Interviewer: The target is a TetR/AcrR family transcriptional regulator from Mycoplasmatota, or possibly one domain of it, and the binder is a nanobody.

Target sequence: MVKQTFLNLSVEKQNKILTAAKEEFARASLKDASVANIIKKAGIPRGSFYQYFNDLEGIFYYLLEEHSKDVKKRLVDNLVKYKGDVTKSFIDLYQYILKKISKEENEAYFKNIFLNMDYKIEKMFLPNLEDNLNEIIQLIDITKLNIESRLQLIYVLEIIESVMMRNLIQVFQRSVSKEKNIEIFIKEMLLINSGIYKKGDN

Starting nanobody: EVQLVESGGGLVQPGGSLRLSCVGSGRDLDDLFPGWYRQAPGQEPEFLARILWSNTLLYADSVKGRFTISRDLAKSTVYLQMDYLKPEDTAVYYCNALDLKRSDEAWGQGTQVTVSS

Backbone model:
Amino acid sequence: MVKQTFLNLSVEKQNKILTAAKEEFARASLKDASVANIIKKAGIPRGSFYQYFNDLEGIFYYLLEEHSKDVKKRLVDNLVKYKGDVTKSFIDLYQYILKKISKEENEAYFKNIFLNMDYKIEKMFLPNLEDNLNEIIQLIDITKLNIESRLQLIYVLEIIESVMMRNLIQVFQRSVSKEKNIEIFIKEMLLINSGIYKKGDN
Amino acid sequence: EVQLVESGGGLVQPGGSLRLSCVGSGRDLDDLFPGWYRQAPGQEPEFLARILWSNTLLYADSVKGRFTISRDLAKSTVYLQMDYLKPEDTAVYYCNALDLKRSDEAWGQGTQVTVSS
């Protein structure tokens, strides 16, 4: 859990600590990570770390939450950019996430996350439907979709996010190139579309 | 529904250039995600490039910087400009199109490219 004392630091000091933590989580999973390594890299006393976070889990989940905010921002921006087109918005989002997690400086960090995936991490990695659903749903153009209720739209979003998560996991568990992975996601979206778009547009 | 016909394949020397064309019929290219694949004998098809939507282009790392995908909507044609060709580029090249509105996929018959001295 992040404390107000961390949030009151300058952006420069916050980034030093978060970069040090990200480097440690690139070296080791959360279970094997070390506060000592983080404070050494950040150049802070151990007591200062505990003024900012309760424990390693606190800073680990803070980094995940910052990632989740970034992903949500991109999705919202995409929905505006593509005039509520759910397919274009999620294909663009998928490319964005895949590019981000595959950057050399980020790859070991995200690999450790995906190889140690649990329900809590999975729930946090993509936009949280409970916290953001109304904002996201209001931006979607439903006029071309074969849906009759808000609940059906929620199911569509859950299906898309489940496919995205499965495909992202495969990047690190299988030897599938990033480009082939994107192509697979696009083809999966085509199959989903056959079930969710009105057929009268043939 | 969508019919794709490739052309422009042939024999070329290493370091040379070749431009493939793919003419589509049956649907507007504006409604499609056109792309290119290649397949060498005994290997799986390899993705090369795709046009996803206006101004978004996707390239495989193996060809990035050497190959350029483009389209001419008035002519219903998709191009693959291939520069600095290598013997490893020898394959049958396939035009492909993904149809978002009809949720289907079309393939051309392929055109042979051979890079040899």
């Amino acid at each position: 859990m992040v404390k107000q004392t961390f949030l009151n630091l300058s952006v420069e000091k916050q980034n030093k600590i978060l970069t040090a933590a990200k480097e440690e989580f690139a070296r080791a999973s959360l279970k094997d990570a070390s506060v000592a390594n983080i404070i050494k890299k950040a150049g802070i006393p151990r007591g200062s770390f505990y003024q900012y976070f309760n424990d390693l889990e606190g800073i680990f989940y803070y980094l995940l939450e910052e990632h989740s905010k970034d992903v949500k921002k991109r999705l919202v921006d995409n929905l505006v950019k593509y005039k509520g087109d759910v397919t274009k918005s999620f294909i663009d989002l998928y490319q964005y996430i895949l590019k981000k997690i595959s950057k050399e400086e980020n790859e070991a960090y995200f690999k450790n996350i995906f190889l140690n995936m649990d329900y809590k991490i999975e729930k946090m990695f993509l936009p949280n439907l409970e916290d953001n659903l109304n904002e996201i749903i209001q931006l979607i153009d439903i006029t071309k979709l074969n849906i009759e209720s808000r609940l059906q739209l929620i199911y569509v979003l859950e299906i898309i996010e489940s496919v995205m998560m499965r495909n992202l996991i495969q990047v690190f568990q299988r030897s599938v190139s990033k480009e082939k992975n994107i192509e697979i996601f696009i083809k999966e979206m085509l199959l989903i579309n056959s079930g969710i778009y009105k057929k009268g547009d043939n | 529904e969508v019919q794709l016909v490739e052309s422009g394949g042939g024999l070329v020397q290493p370091g040379g250039s070749l431009r493939l064309s793919c003419v589509g019929s049956g649907r507007d290219l504006d409604d499609l995600f056109p792309g290119w694949y290649r397949q060498a004998p005994g290997q799986e098809p390899e993705f090369l490039a795709r046009i996803l939507w206006s101004n978004t282009l996707l390239y495989a790392d193996s060809v990035k910087g050497r190959f350029t995908i483009s389209r001419d909507l008035a002519k219903s044609t998709v191009y693959l400009q291939m520069d600095y060709l290598k013997p490893e580029d020898t394959a049958v090249y396939y035009c492909n199109a993904l149809d978002l509105k009809r949720s289907d996929e079309a393939w051309g018959q392929g055109t042979q490219v051979t890079v040899s001295s």

Where is the site?

Designer: It is mostly helical, taking in target residues Y82 to Q95 and E179 to S194, with loop residues such as K144 and Y197 nearby. The binder's CDR2 meets Y82, I91, I182 and E183, its CDR3 lies along K187, L190 and S194, and its framework also reaches E183 and K187. Numbering is sequential along each chain, with no antibody scheme. All structures and outcomes here are computed, and none rests on a measured affinity.

Interviewer: Trial 1 makes two swaps in the binder's CDR2, R50D and W53Y. What happens?

Designer: The pair is computed to be unfavorable. At the start, R50 forms a salt bridge with target E183, while W53 hydrogen-bonds to target Y82 and rests against I91 and D92. The variant has no reliable pose. Aspartate might repel E183, but the two effects cannot be separated.

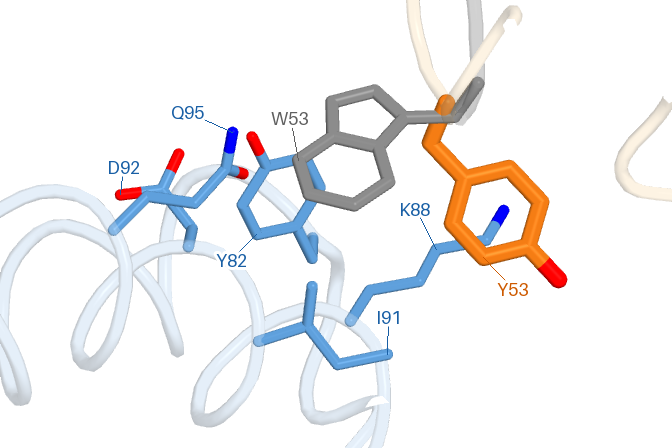
W53Y laid onto the earlier design's pose, with the old side chain gray, the new one orange, and target Y82, K88, I91, D92 and Q95 blue. In every panel, a dashed line is a polar contact in that particular model; a bond that most other predictions lack is treated as absent in the text.

Interviewer: What about R50W alone, in trial 2?

Designer: Predicted binding is weaker than for the starting design. The model cannot place this variant with confidence. Tryptophan has no charge to pair with target E183, which is a plausible cause.

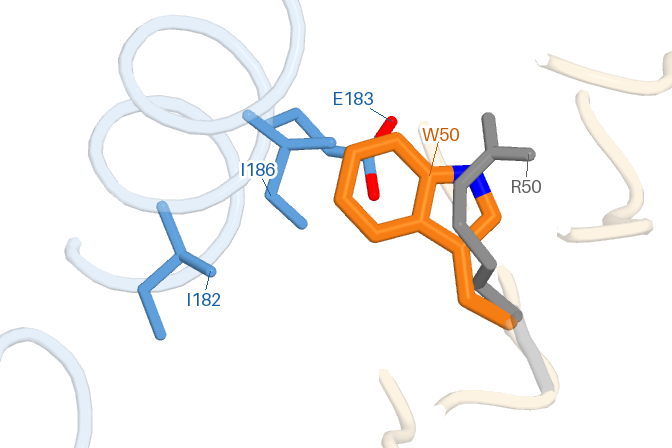
R50W laid onto the earlier design's pose, with target I182, E183 and I186.

Interviewer: Trial 3 is S103E, in CDR3.

Designer: That swap is predicted to destabilize the complex. Serine sits against target S194 and hydrogen-bonds to its backbone. A longer, charged side chain may not fit so close, though the variant's pose is too uncertain to tell.

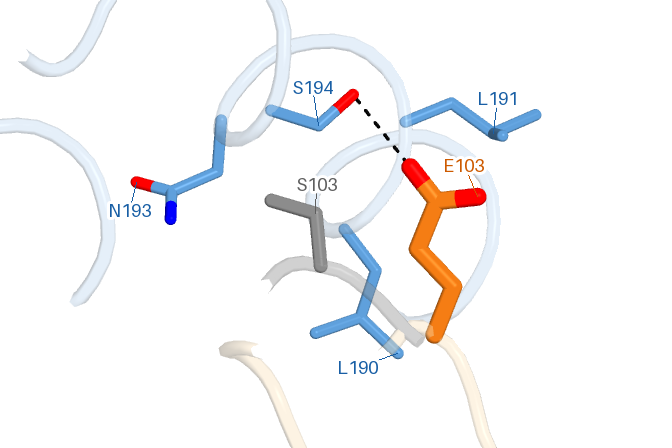
S103E with target L190, L191, N193 and S194.

Interviewer: And L98G in trial 4?

Designer: It is inferior by the score. L98, in CDR3, makes a hydrophobic contact with target L190. Glycine removes the side chain and can loosen the backbone. Either could matter, and no dependable pose emerges to distinguish them.

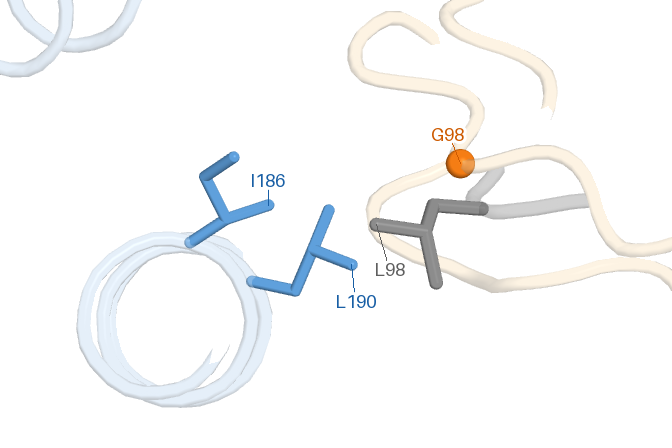
L98G with target I186 and L190.

Interviewer: How does R50S fare in trial 5?

Designer: It is predicted to bind more weakly, and its placement is uncertain. Serine is polar, but it is short and neutral, so it cannot reproduce arginine's salt bridge to target E183.

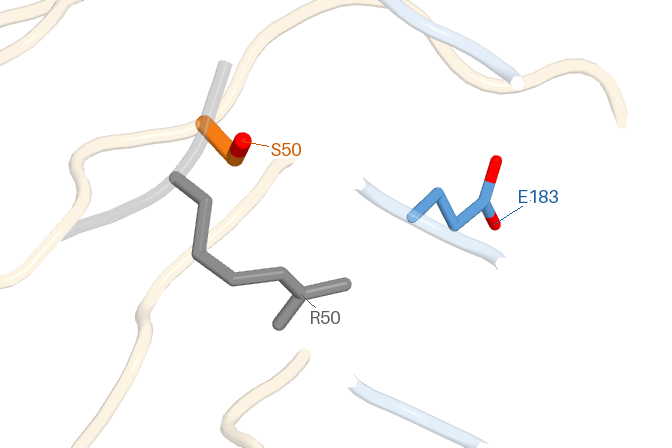
R50S with target E183.

Interviewer: And R50G in trial 6?

Designer: This is computed to be unfavorable too, again without a trustworthy pose. Bulky, polar and minimal replacements all lose, which suggests that arginine's charge and reach toward target E183 are what count. The starting design remains the running best.

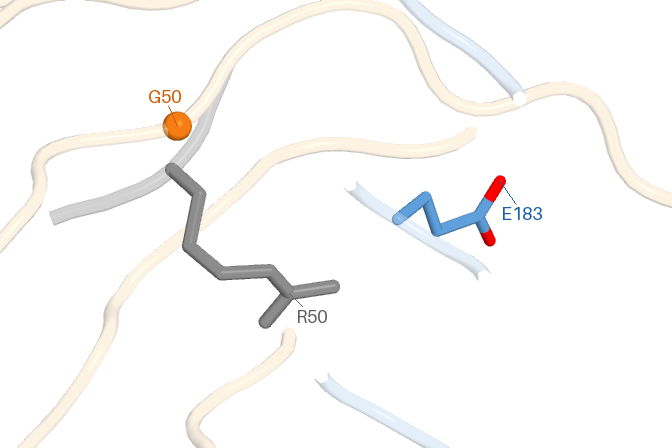
R50G with target E183.

Interviewer: Trial 7 reverses a charge in CDR3 with K101E. What follows?

Designer: Predicted binding is stronger, and K101E joins the running best. The lysine only grazes target N202, whereas glutamate forms a salt bridge with target K144. Binder L98 also shifts from target L190 to K187. The likely gain is that a nearly idle position now has an oppositely charged partner.

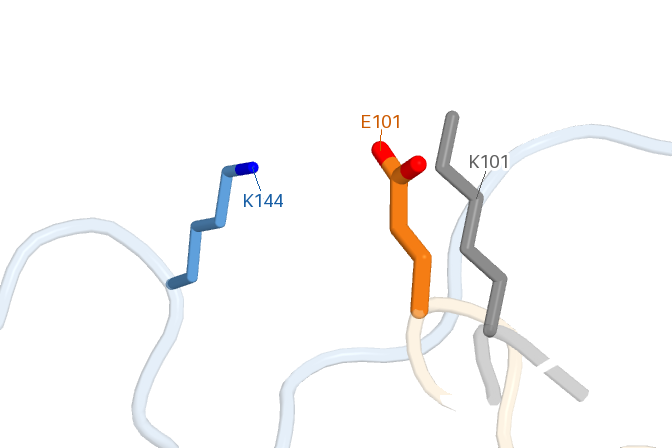
K101E with target K144.

Interviewer: Trial 8 is L52I, in CDR2.

Designer: It is predicted to bind far more tightly and is carried forward. Both isomers lie against target I186, so the differences appear around them. Binder F33 and L98 now reach I186, and W53 hydrogen-bonds to target Q95. Binder R50 is no longer close to the like-charged target K187, while S103 loses its packing against S194. Isoleucine branches nearer the backbone and may seat the neighboring residues better.

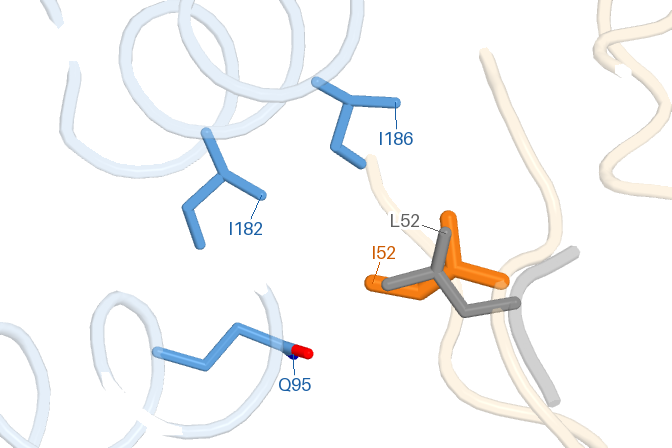
L52I with target Q95, I182 and I186.

Interviewer: Trial 9 combines W53M and S103A. What is the result?

Designer: Together they are predicted to stabilize the complex, and both enter the running best. Methionine keeps tryptophan's contacts with target Y82, K88, I91 and D92, without the hydrogen bond to Q95. Alanine gives up serine's hydrogen bond, by now to target N193, and nestles against N193 and S194. The backbone of binder L100 gains a hydrogen bond to N193, although F33 and L98 leave target I186. A flexible chain and a small one may fit more easily, but neither earns the credit alone.

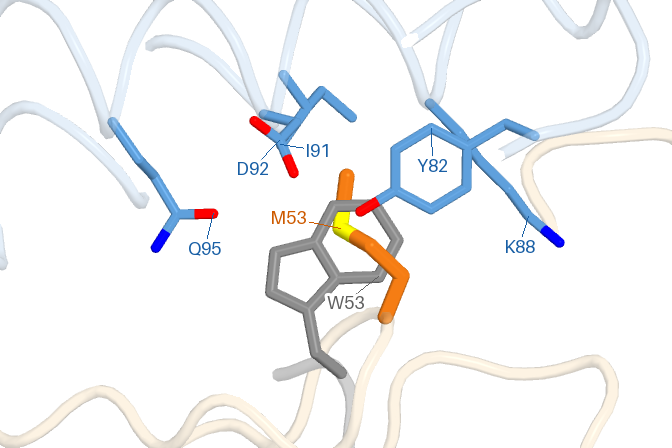
W53M with target Y82, K88, I91, D92 and Q95.

Interviewer: What does L100M do in trial 10?

Designer: It is superior by the score and becomes part of the running best. In CDR3, leucine touches target T87 and L190. Methionine keeps those contacts and the backbone hydrogen bond to N193, and adds I186 and M189. Its longer, unbranched chain seems to reach further along this hydrophobic surface.

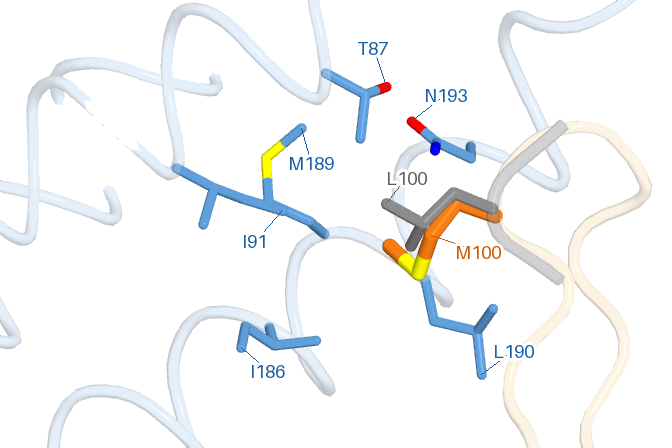
L100M with target T87, I91, I186, M189, L190 and N193.

Interviewer: Trial 11 is L98I.

Designer: Predicted binding is weaker, so leucine stays. Isoleucine keeps the contact with target K187 and adds L190, which binder E105 now touches too. However, binder M100 loses target I186, and E101 loses Y197. The changed branching may disturb the rest of CDR3 more than the local gain is worth.

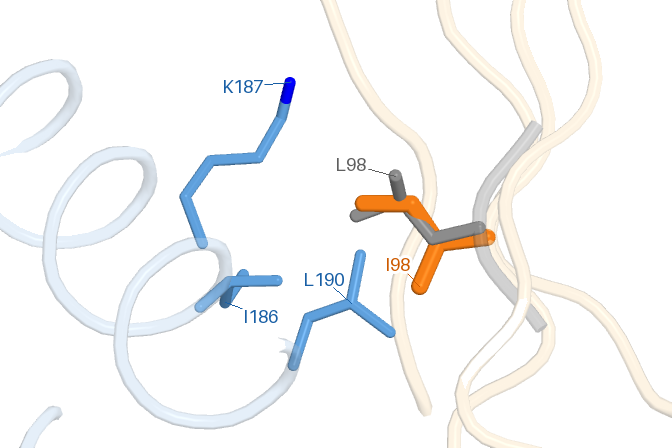
L98I with target I186, K187 and L190.

Interviewer: And E101W in trial 12?

Designer: That is computed to be strongly unfavorable. Tryptophan lies against target D85, K144 and Y197 and removes the like-charge pairing with D85, but it forfeits the salt bridge to K144. Further off, the backbone hydrogen bond from binder Y59 to target E179 disappears, as does the contact between L98 and target K187. With trial 7, this suggests that negative charge matters more here than bulk.

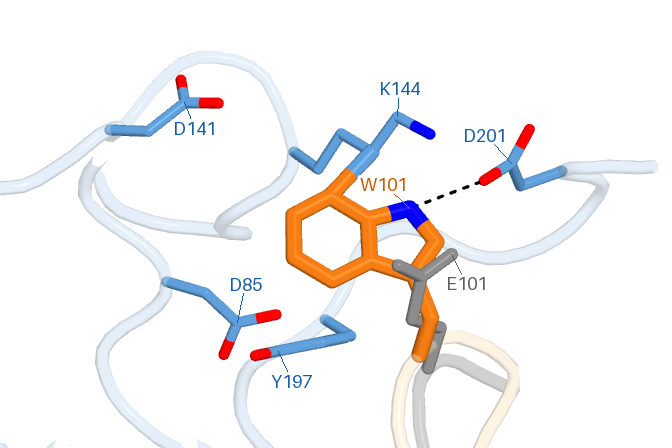
E101W with target D85, D141, K144, Y197 and D201.

Interviewer: What comes of I52Q in trial 13?

Designer: The variant is predicted to bind far more weakly. Glutamine still touches target I186 and adds a hydrogen bond to Q95, but binder M53 loses target D92, and Y59 loses its bond to E179. Binder D61 also comes near that acidic E179. Since both leucine and glutamine trail isoleucine widely, the position appears to need a particular hydrophobic shape.

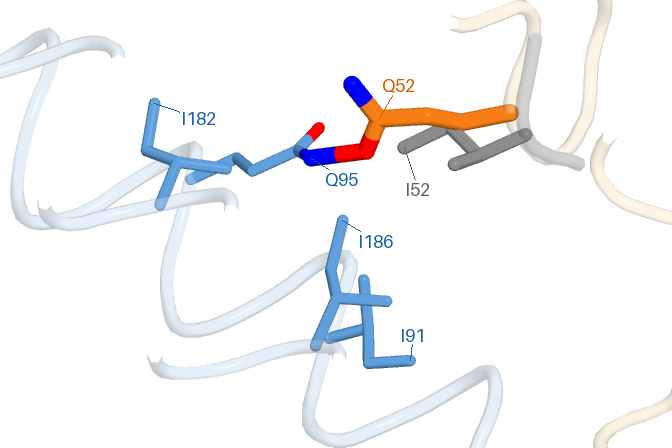
I52Q with target I91, Q95, I182 and I186.

Interviewer: Trial 14 is T56D, in CDR2.

Designer: It is about level by the score, and the running best keeps threonine, which only brushes target Q95. Aspartate sits near the like-charged target D92, and binder Y59 loses its bond to E179. Those contacts do not explain why there is so little cost.

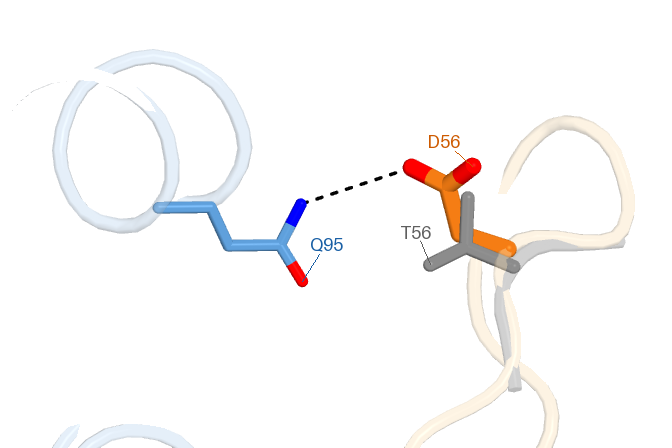
T56D with target Q95.

Interviewer: Trial 15 pairs M53W with A103M. How does that compare?

Designer: It is predicted to destabilize the complex greatly. Tryptophan keeps methionine's contacts and regains the hydrogen bond to target Q95. M103 touches target N193 and Y197, where alanine meets N193 and S194. Binder M100 loses its backbone bond to N193, and E101 its packing against K144. Crowding at 103 could be displacing CDR3, but no variant isolates either swap.

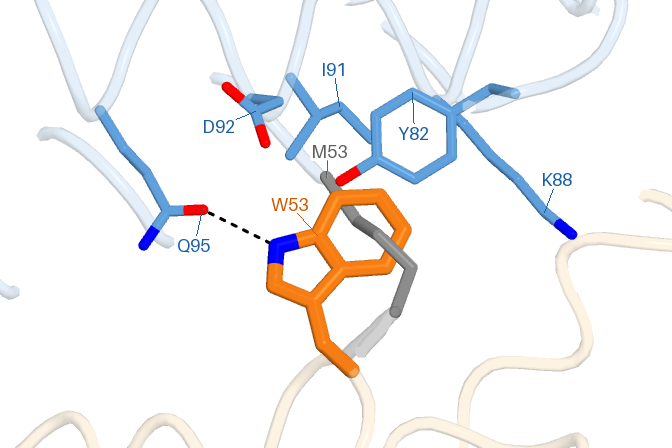
M53W with target Y82, K88, I91, D92 and Q95.

Interviewer: What about T56S in trial 16?

Designer: Predicted binding is essentially unchanged, so threonine stays. Serine turns the faint contact with target Q95 into a hydrogen bond, which may gain little over bonding to water.

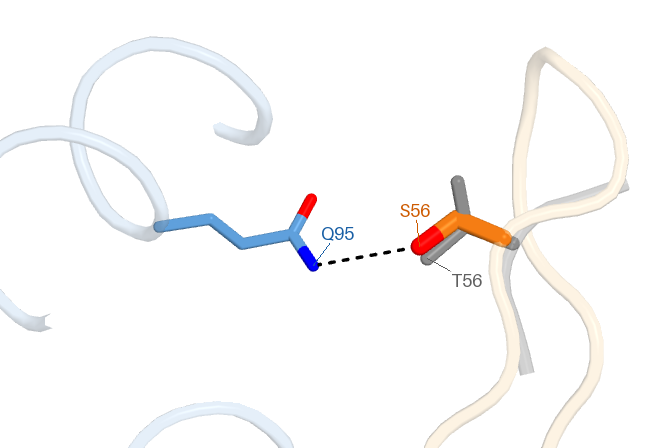
T56S with target Q95.

Interviewer: And D104E in trial 17?

Designer: The swap is computed to be neutral and is not kept. Either acid at this CDR3 position only skims target L190, so the extra length probably has little to act on.

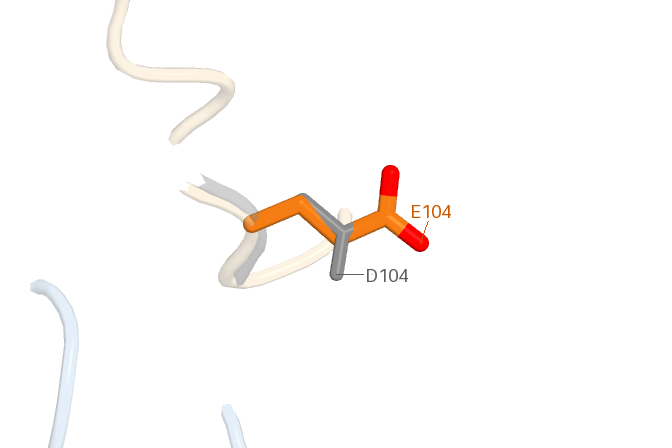
D104E, with no target residue close enough to be drawn.

Interviewer: Which design is best overall?

Designer: The one from trial 10, carrying L52I, W53M, L100M, K101E and S103A. It is predicted to bind far more tightly than the start, and its interface is modelled with confidence.

Its sequence: EVQLVESGGGLVQPGGSLRLSCVGSGRDLDDLFPGWYRQAPGQEPEFLARIIMSNTLLYADSVKGRFTISRDLAKSTVYLQMDYLKPEDTAVYYCNALDMERADEAWGQGTQVTVSS

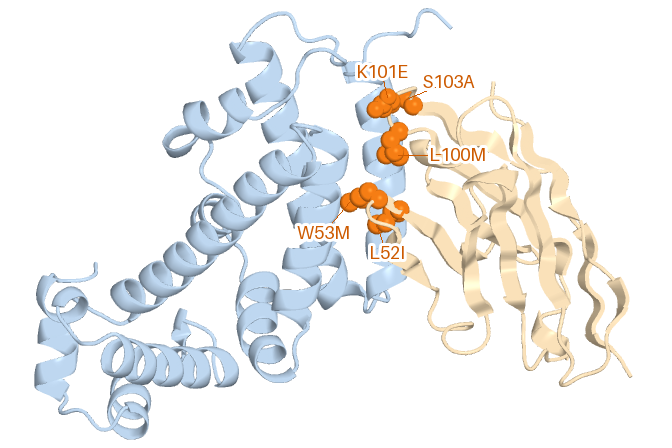
The whole final complex, with the target pale blue, the binder pale orange and the side chains that differ from the start as orange spheres.

Interviewer: What does this target want from a binder?

Designer: The predictions favor a closely fitted hydrophobic center with charged partners around it. At the center, they prefer isoleucine at binder position 52 against target I186, and methionine at 100 across T87, I186, M189 and L190. Methionine at 53, by target Y82 and I91, and alanine at 103, by N193 and S194, are favored as a pair. Leucine is the best residue tried at 98.

Around that center, they favor arginine at binder position 50 for target E183 and glutamate at 101 for K144. The final model also has salt bridges from binder K64 to target E179 and from E105 to K187, with binder Y37 hydrogen-bonding to E183 and K187, though no swap tests these. Binder positions 56 and 104 tolerate the changes tried.

The predictions argue against removing the charge at 50 or 101, placing glutamine at 52, trimming or rebranching 98, or putting glutamate and perhaps other long side chains at 103. An added hydrogen bond to target Q95 is not enough by itself to improve predicted binding.